Side-chain replacements in a minibinder against a sponge death domain-containing protein

The target is a death domain-containing protein from the sponge Amphimedon queenslandica, and the sequence used here may represent just one domain of it.

Target sequence: MATPFVKESKRHQPLKIFDLDKILTLLKRHRFSSHRYYDLGLDLGLHSHTLHDIENKYYGDADRCLRECLIAWLLQRDSVMRGGPTYDALIQALRKMGANAVADGIEEDSKE

The binder is a helical miniprotein of 87 residues with this starting sequence: QSLRAFISQFSLAQKKRVIKALIEELKELVKENGGEKFKAKDIKAIIKKYKNNPDELIYNLFEYAKKKGLKYLDDNKQMEIIRQYAQ

Backbone model:
Amino acid sequence: MATPFVKESKRHQPLKIFDLDKILTLLKRHRFSSHRYYDLGLDLGLHSHTLHDIENKYYGDADRCLRECLIAWLLQRDSVMRGGPTYDALIQALRKMGANAVADGIEEDSKE
Amino acid sequence: QSLRAFISQFSLAQKKRVIKALIEELKELVKENGGEKFKAKDIKAIIKKYKNNPDELIYNLFEYAKKKGLKYLDDNKQMEIIRQYAQ
């Protein structure tokens, strides 16, 4: 039996690589500092080796390093967390690193 | 090793899964961009042009995405995406 369409919360929808620019826009809108990419990457589940390689390759370009960390996360490199990449996972990682205002802003936007 | 040679290694069933996933993602980008940056008619034209050639369809869907601004999709990232969607 078919159920009616129910609009799902974007917070728990799987994110895919084509969502990258939207995620970067949300982080910038809510004033996430790109230089904190390493801490964010760790809290998203990326291994320190992955983050170190990104840092070495793009040293001095924090915006590029942030973008490459998010790419690695969206492509589920390293140990993929159960449930995959979602806005919920991003919000939780931001809260873990103390970026609560950023997390609050993204949480409110993801309800749309 | 060219991207086309990489694509050719997948089964038809795997390629169909990749194509379905790519079209779904591009259609979402059309909705999110108000039909201006990514256009439904462009996607339909690519599908029509390559519908009997899955390898070229995959290749040209990625080329369309890159041309329209997803420049981060270099060959290595495309290979990762293809492996993931072929599952």
């Amino acid at each position: 039996m078919a159920t009616p369409f129910v609009k799902e919360s974007k917070r728990h929808q799987p994110l895919k690589i084509f969502d990258l620019d939207k995620i970067l826009t949300l982080l910038k809108r809510h004033r996430f500092s790109s230089h904190r990419y390493y801490d964010l990457g760790l809290d998203l589940g990326l291994h320190s080796h992955t983050l170190h390689d990104i840092e070495n390759k793009y040293y001095g370009d924090a915006d590029r390093c942030l973008r490459e960390c998010l790419i690695a996360w969206l492509l589920q490199r390293d140990s993929v967390m159960r449930g995959g990449p979602t806005y919920d996972a991003l919000i939780q990682a931001l809260r873990k690193m103390g970026a609560n205002a950023v997390a609050d802003g993204i949480e409110e936007d993801s309800k749309e | 090793q060219s991207l086309r040679a990489f694509i050719s290694q997948f089964s038809l069933a795997q390629k169909k899964r990749v194509i379905k996933a790519l079209i779904e993602e591009l259609k979402e980008l059309v909705k999110e961009n108000g039909g201006e940056k990514f256009k439904a008619k462009d996607i339909k034209a690519i599908i029509k042009k390559y519908k009997n050639n899955p390898d070229e369809l995959i290749y040209n869907l990625f080329e369309y995405a890159k041309k329209k601004g997803l420049k981060y999709l270099d060959d290595n990232k495309q290979m990762e995406i293809i492996r993931q969607y072929a599952q």

The site on the target is mostly helical. One stretch presents hydrophobic Ile17, Phe18 and Leu20 among charged residues such as Lys16, Asp19 and Lys22, while another contributes Glu68, Ile71 and Leu75. At the start, the binder meets the first stretch mainly through helix 2, helix 4 and the loop after helix 4, and the second mainly through helix 5.

All structures and binding effects described here are computed, not measured. Each trial makes one replacement in the baseline, meaning the best design so far.

1. L73W is predicted to leave the binder's hold on the target far looser than the baseline's. Binder Leu73 sits in the loop and rests against target Phe18. With tryptophan there, the binder can no longer be placed reliably on the target, so there are no new contacts to read. The double ring may simply be too large for the space leucine fills. Leu73 stays.

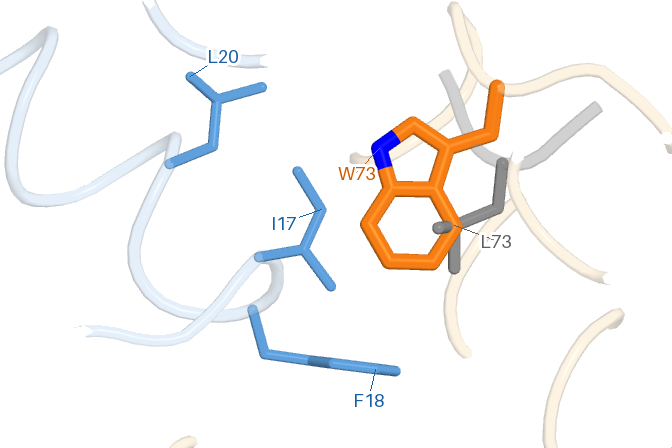
L73W with target Ile17, Phe18 and Leu20, showing the old side chain in gray, the new one in orange and target residues in blue. These views use one predicted model apiece and draw its polar contacts as dashes; only those that persist from model to model count as bonds in the text.

2. After Q84N, the binder is expected to gain affinity over the baseline. In helix 5, binder Gln84 hydrogen-bonds to the backbone of target Leu75. Asparagine, one methylene shorter, keeps that bond and also packs against the leucine. Elsewhere, binder Ile81 reaches target Leu75, binder Leu22 meets target Phe18, and binder Glu25 bonds to the backbone of target Ile17, although binder Tyr72 loses touch with target Ile71. The shorter side chain plausibly lets the surfaces settle closer. Q84N is carried forward.

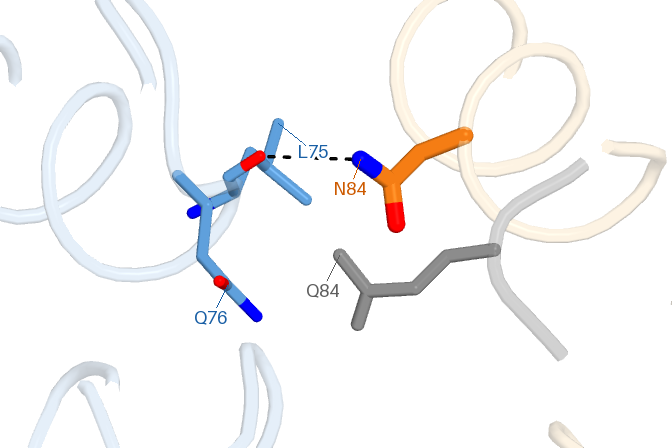
Q84N with target Leu75 and Gln76.

3. F62W, by prediction, leaves the binder binding far less tightly than the baseline. Both the old and the new ring in helix 4 touch target Phe18, but with tryptophan the binder shifts on the target. Binder Leu22 leaves Phe18, and binder Glu25 loses its hydrogen bonds to the target backbone. New salt bridges to target Lys16 and Asp21 apparently cannot make up for the disturbed fit. Phe62 is retained.

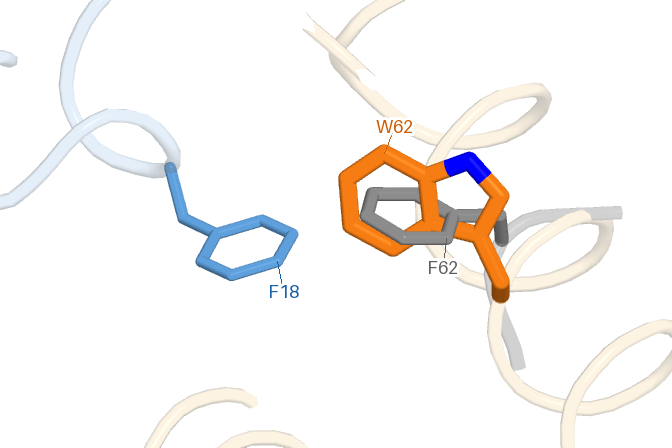
F62W with target Phe18.

4. Against the target, the K77V form is computed to perform about on a par with the baseline. Binder Lys77, in helix 5, forms a salt bridge with target Glu68 and lies against target Ile71. Valine keeps only the nonpolar contact, while a salt bridge appears between binder Asp74 and target Arg64. Either the original bridge is worth little or the new one compensates. The baseline keeps Lys77.

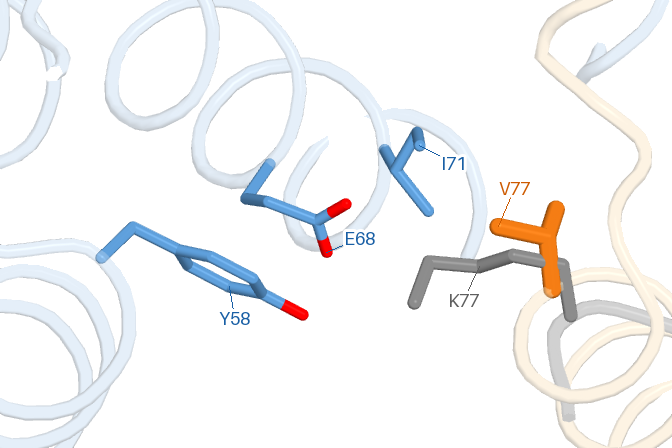
K77V with target Tyr58, Glu68 and Ile71.

5. For E25M, the predicted change in binding is an increase over the baseline. Binder Glu25, in helix 2, lies against target Lys16 and Phe18 and hydrogen-bonds to the backbone of target Ile17 and Phe18. Methionine gives up those bonds and packs along Lys16, Ile17 and Phe18. Binder Glu24 also gains a salt bridge to target Lys16, and binder Tyr85 a hydrogen bond to the backbone of target Ile17. A flexible, uncharged chain may suit this largely hydrophobic spot better than a carboxylate, which is costly to take out of water. E25M joins the baseline.

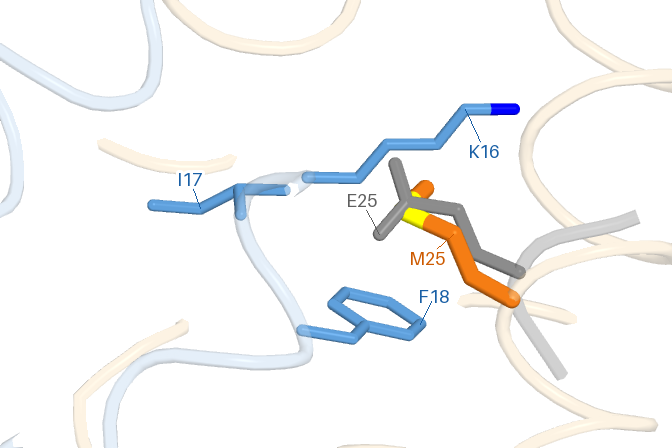
E25M with target Lys16, Ile17 and Phe18.

6. Modelled affinity after E32R stands below that of the baseline. Binder Glu32, in helix 2, sits near the like charge of target Asp19, but it packs against target Lys22 and forms a salt bridge with it. Arginine pairs with Asp19 instead, and the bridge from binder Glu80 to target Arg77 also disappears. Relieving the repulsion seems to be worth less than the pairings given up. Glu32 stays.

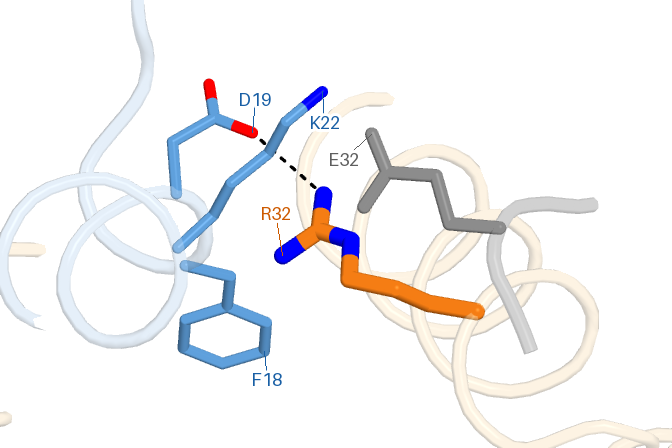
E32R with target Phe18, Asp19 and Lys22.

7. Y85K leaves the binder's modelled grip far looser than the baseline's. Binder Tyr85, in helix 5, lies against target Ile17 and hydrogen-bonds to its backbone. Lysine finds no lasting contact with the target, probably because a mobile, charged chain cannot stand in for a rigid ring with a well-placed hydroxyl. The replacement is dropped.

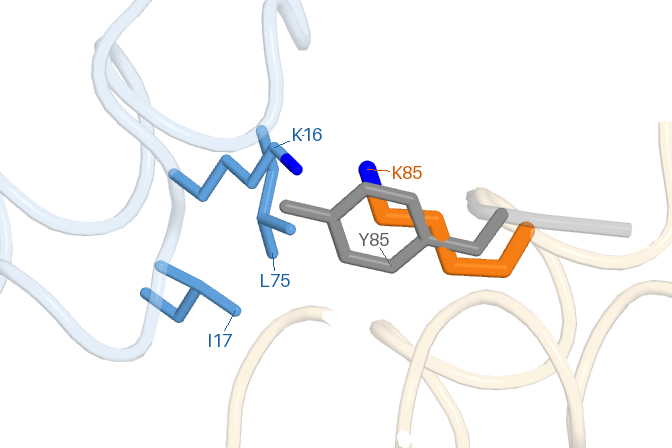
Y85K with target Lys16, Ile17 and Leu75.

8. After Y72T, the binder is predicted to show a large loss in affinity relative to the baseline. From the loop, binder Tyr72 hydrogen-bonds to the backbone of target Ile17 and touches target Leu20. The threonine variant yields no dependable bound arrangement. Threonine also has a hydroxyl, but it is presumably too short to span the same gap. Tyr72 remains.

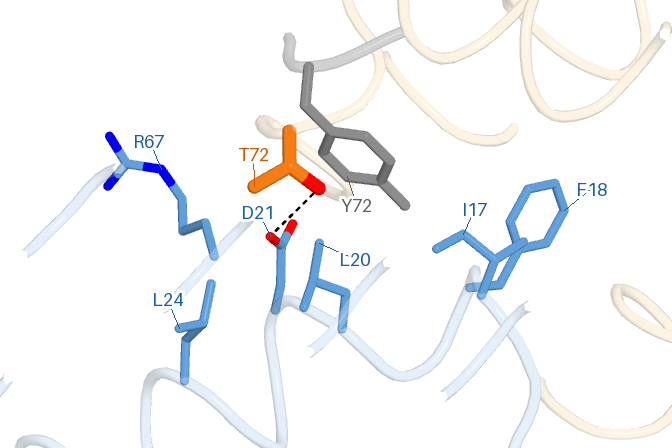
Y72T with target residues including Ile17, Phe18 and Leu20.

9. M25F is expected to leave the binder attached far less tightly than the baseline. Binder Met25 runs along target Lys16, Ile17 and Phe18, whereas with phenylalanine the binder's position becomes uncertain. Both side chains are hydrophobic, which points to shape: methionine can bend to follow a surface, and a broad ring cannot. Met25 is kept.

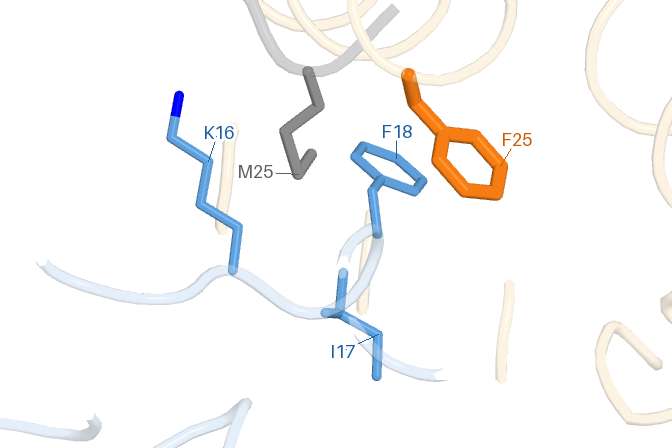
M25F with target Lys16, Ile17 and Phe18.

10. Against the target, the N84F form is predicted to perform better than the baseline. Binder Asn84 touches target Leu75 and bonds to its backbone. Phenylalanine forfeits the bond but covers both Leu75 and target Gln76, while binder Glu80 loses its contacts with target Leu75 and Arg77. From glutamine to asparagine to phenylalanine, each step adds packing, which suggests that covering this patch matters more than the hydrogen bond. N84F is carried forward.

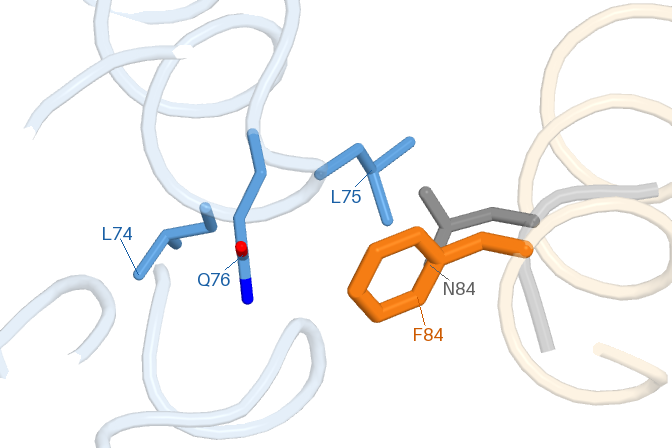
N84F with target Leu74, Leu75 and Gln76.

11. For Y72F, the computed change in binding is a decrease from the baseline. In this baseline, binder Tyr72 bonds to the backbone of target Ile17 and contacts target Leu20 and Ile71. Phenylalanine, lacking only the hydroxyl, packs against Ile17 and Leu20 without that bond. The loss is milder than with threonine, suggesting that ring and hydroxyl both contribute. Tyr72 stays.

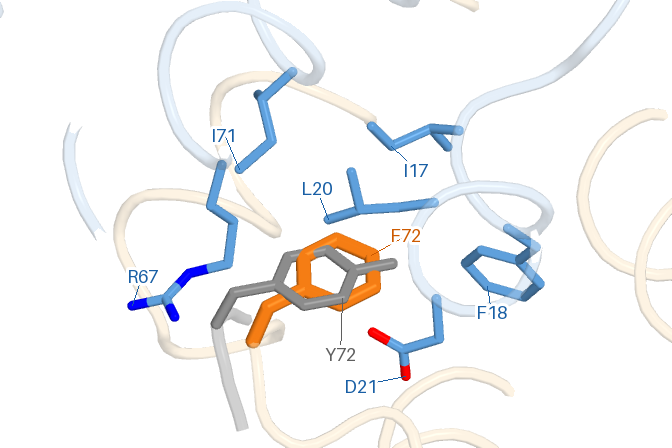
Y72F with target residues including Ile17, Leu20 and Ile71.

12. Predicted affinity after Y85V stands far below that of the baseline. Binder Tyr85 supplies both packing and a backbone hydrogen bond at target Ile17, and with valine no trustworthy complex emerges. Valine is short and has no side-chain group to make that bond. Together with the lysine result, this implies that neither length nor hydrophobicity alone is enough. Tyr85 is retained.

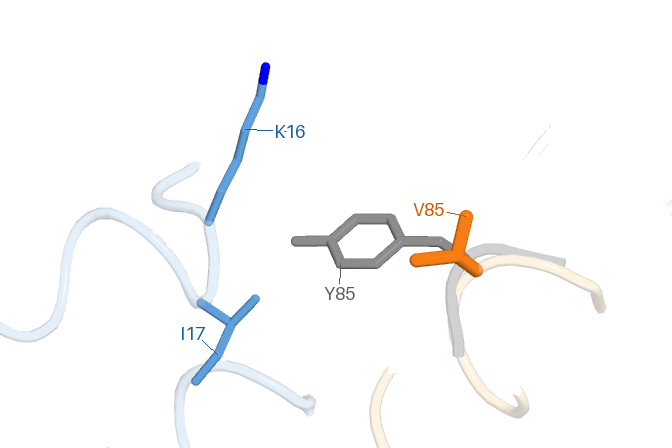
Y85V with target Lys16 and Ile17.

13. L29Y leaves the computed hold on the target far looser than the baseline's. Binder Leu29, in helix 2, presses against target Phe18, and so does tyrosine, so the contacts do not explain the loss. Crowding or a buried hydroxyl is possible, but neither is demonstrated. Leu29 remains.

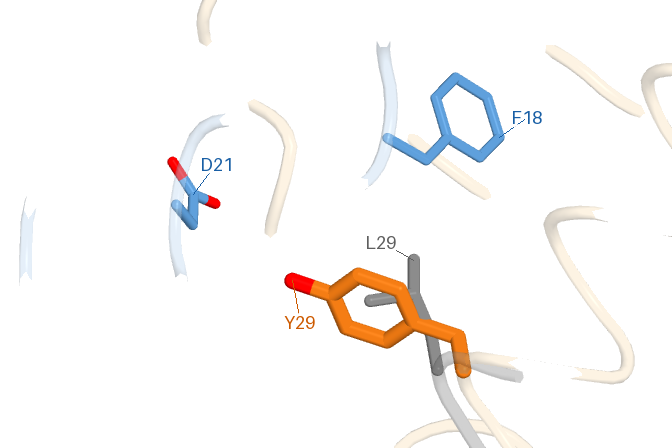
L29Y with target Phe18 and Asp21.

14. After E24I, the binder is expected to show roughly the same affinity as the baseline. Binder Glu24, in helix 2, forms a salt bridge with target Lys16, which isoleucine only grazes. The bridge therefore seems to add little, as is common for charge pairs that compete with water. The baseline keeps Glu24.

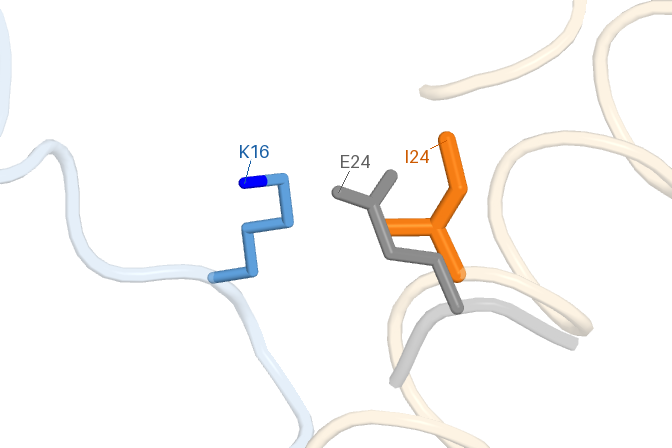
E24I with target Lys16.

15. M25F, now made with binder Phe84 present, is again predicted to leave binding far weaker than the baseline's. Methionine's fit along target Lys16, Ile17 and Phe18 once more gives way to an unresolved placement of the binder. The change in helix 5 evidently does not help helix 2 accommodate a ring. Met25 stays.

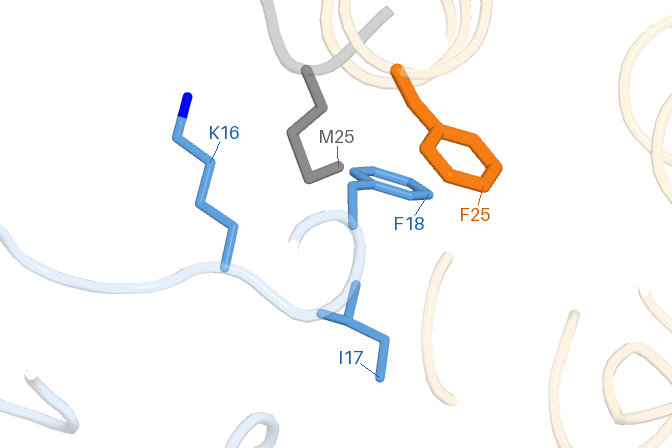
M25F in the Phe84 binder, with target Lys16, Ile17 and Phe18.

16. Against the target, the M25Q form is modelled as performing about level with the baseline. Glutamine keeps the packing against target Lys16 and Phe18, and trades methionine's packing on target Ile17 for hydrogen bonds to the backbone of Ile17 and Phe18. Binder Tyr85 meanwhile loses its own bond to Ile17. Glutamine makes the contacts glutamate once made, yet matches methionine, so the earlier gain may owe more to removing the charge than to adding hydrophobic surface. Met25 is kept.

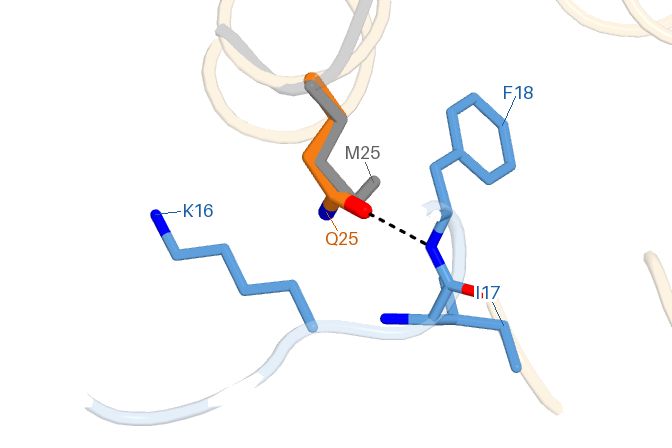
M25Q with target Lys16, Ile17 and Phe18.

The best design overall is the one from trial 10. It differs from the start by E25M and Q84F, the latter reached by way of asparagine. Its predicted binding is far better than the starting design's, and its interface is modelled with confidence.

Final sequence: QSLRAFISQFSLAQKKRVIKALIEMLKELVKENGGEKFKAKDIKAIIKKYKNNPDELIYNLFEYAKKKGLKYLDDNKQMEIIRFYAQ

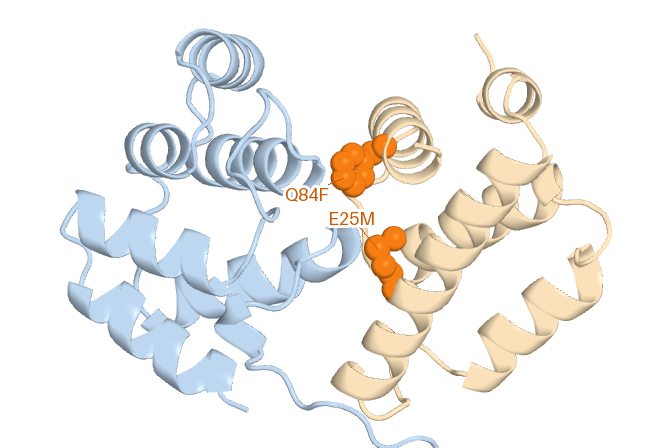
The whole final complex, with the target in pale blue, the binder in pale orange and the changed side chains, Met25 and Phe84, as orange spheres.

The predictions favor a binder that fits closely around target Phe18, using Leu22, Met25, Leu26, Leu29, Ala65, Leu70 and Leu73. Binder position 25 does best with a flexible, uncharged side chain, either methionine or glutamine. Tyrosine is favored at binder positions 72 and 85, where it combines ring packing with a hydrogen bond to the backbone of target Ile17. Phenylalanine is favored at binder position 84, over target Leu75 and Gln76. Among the charges, binder Glu32 is worth keeping opposite target Lys22, while the salt bridges from binder positions 24 and 77 can each be given up at little predicted cost. The predictions argue against bulkier aromatic side chains at binder positions 25, 29, 62 and 73, against reversing the charge at position 32, and against giving up either interface tyrosine.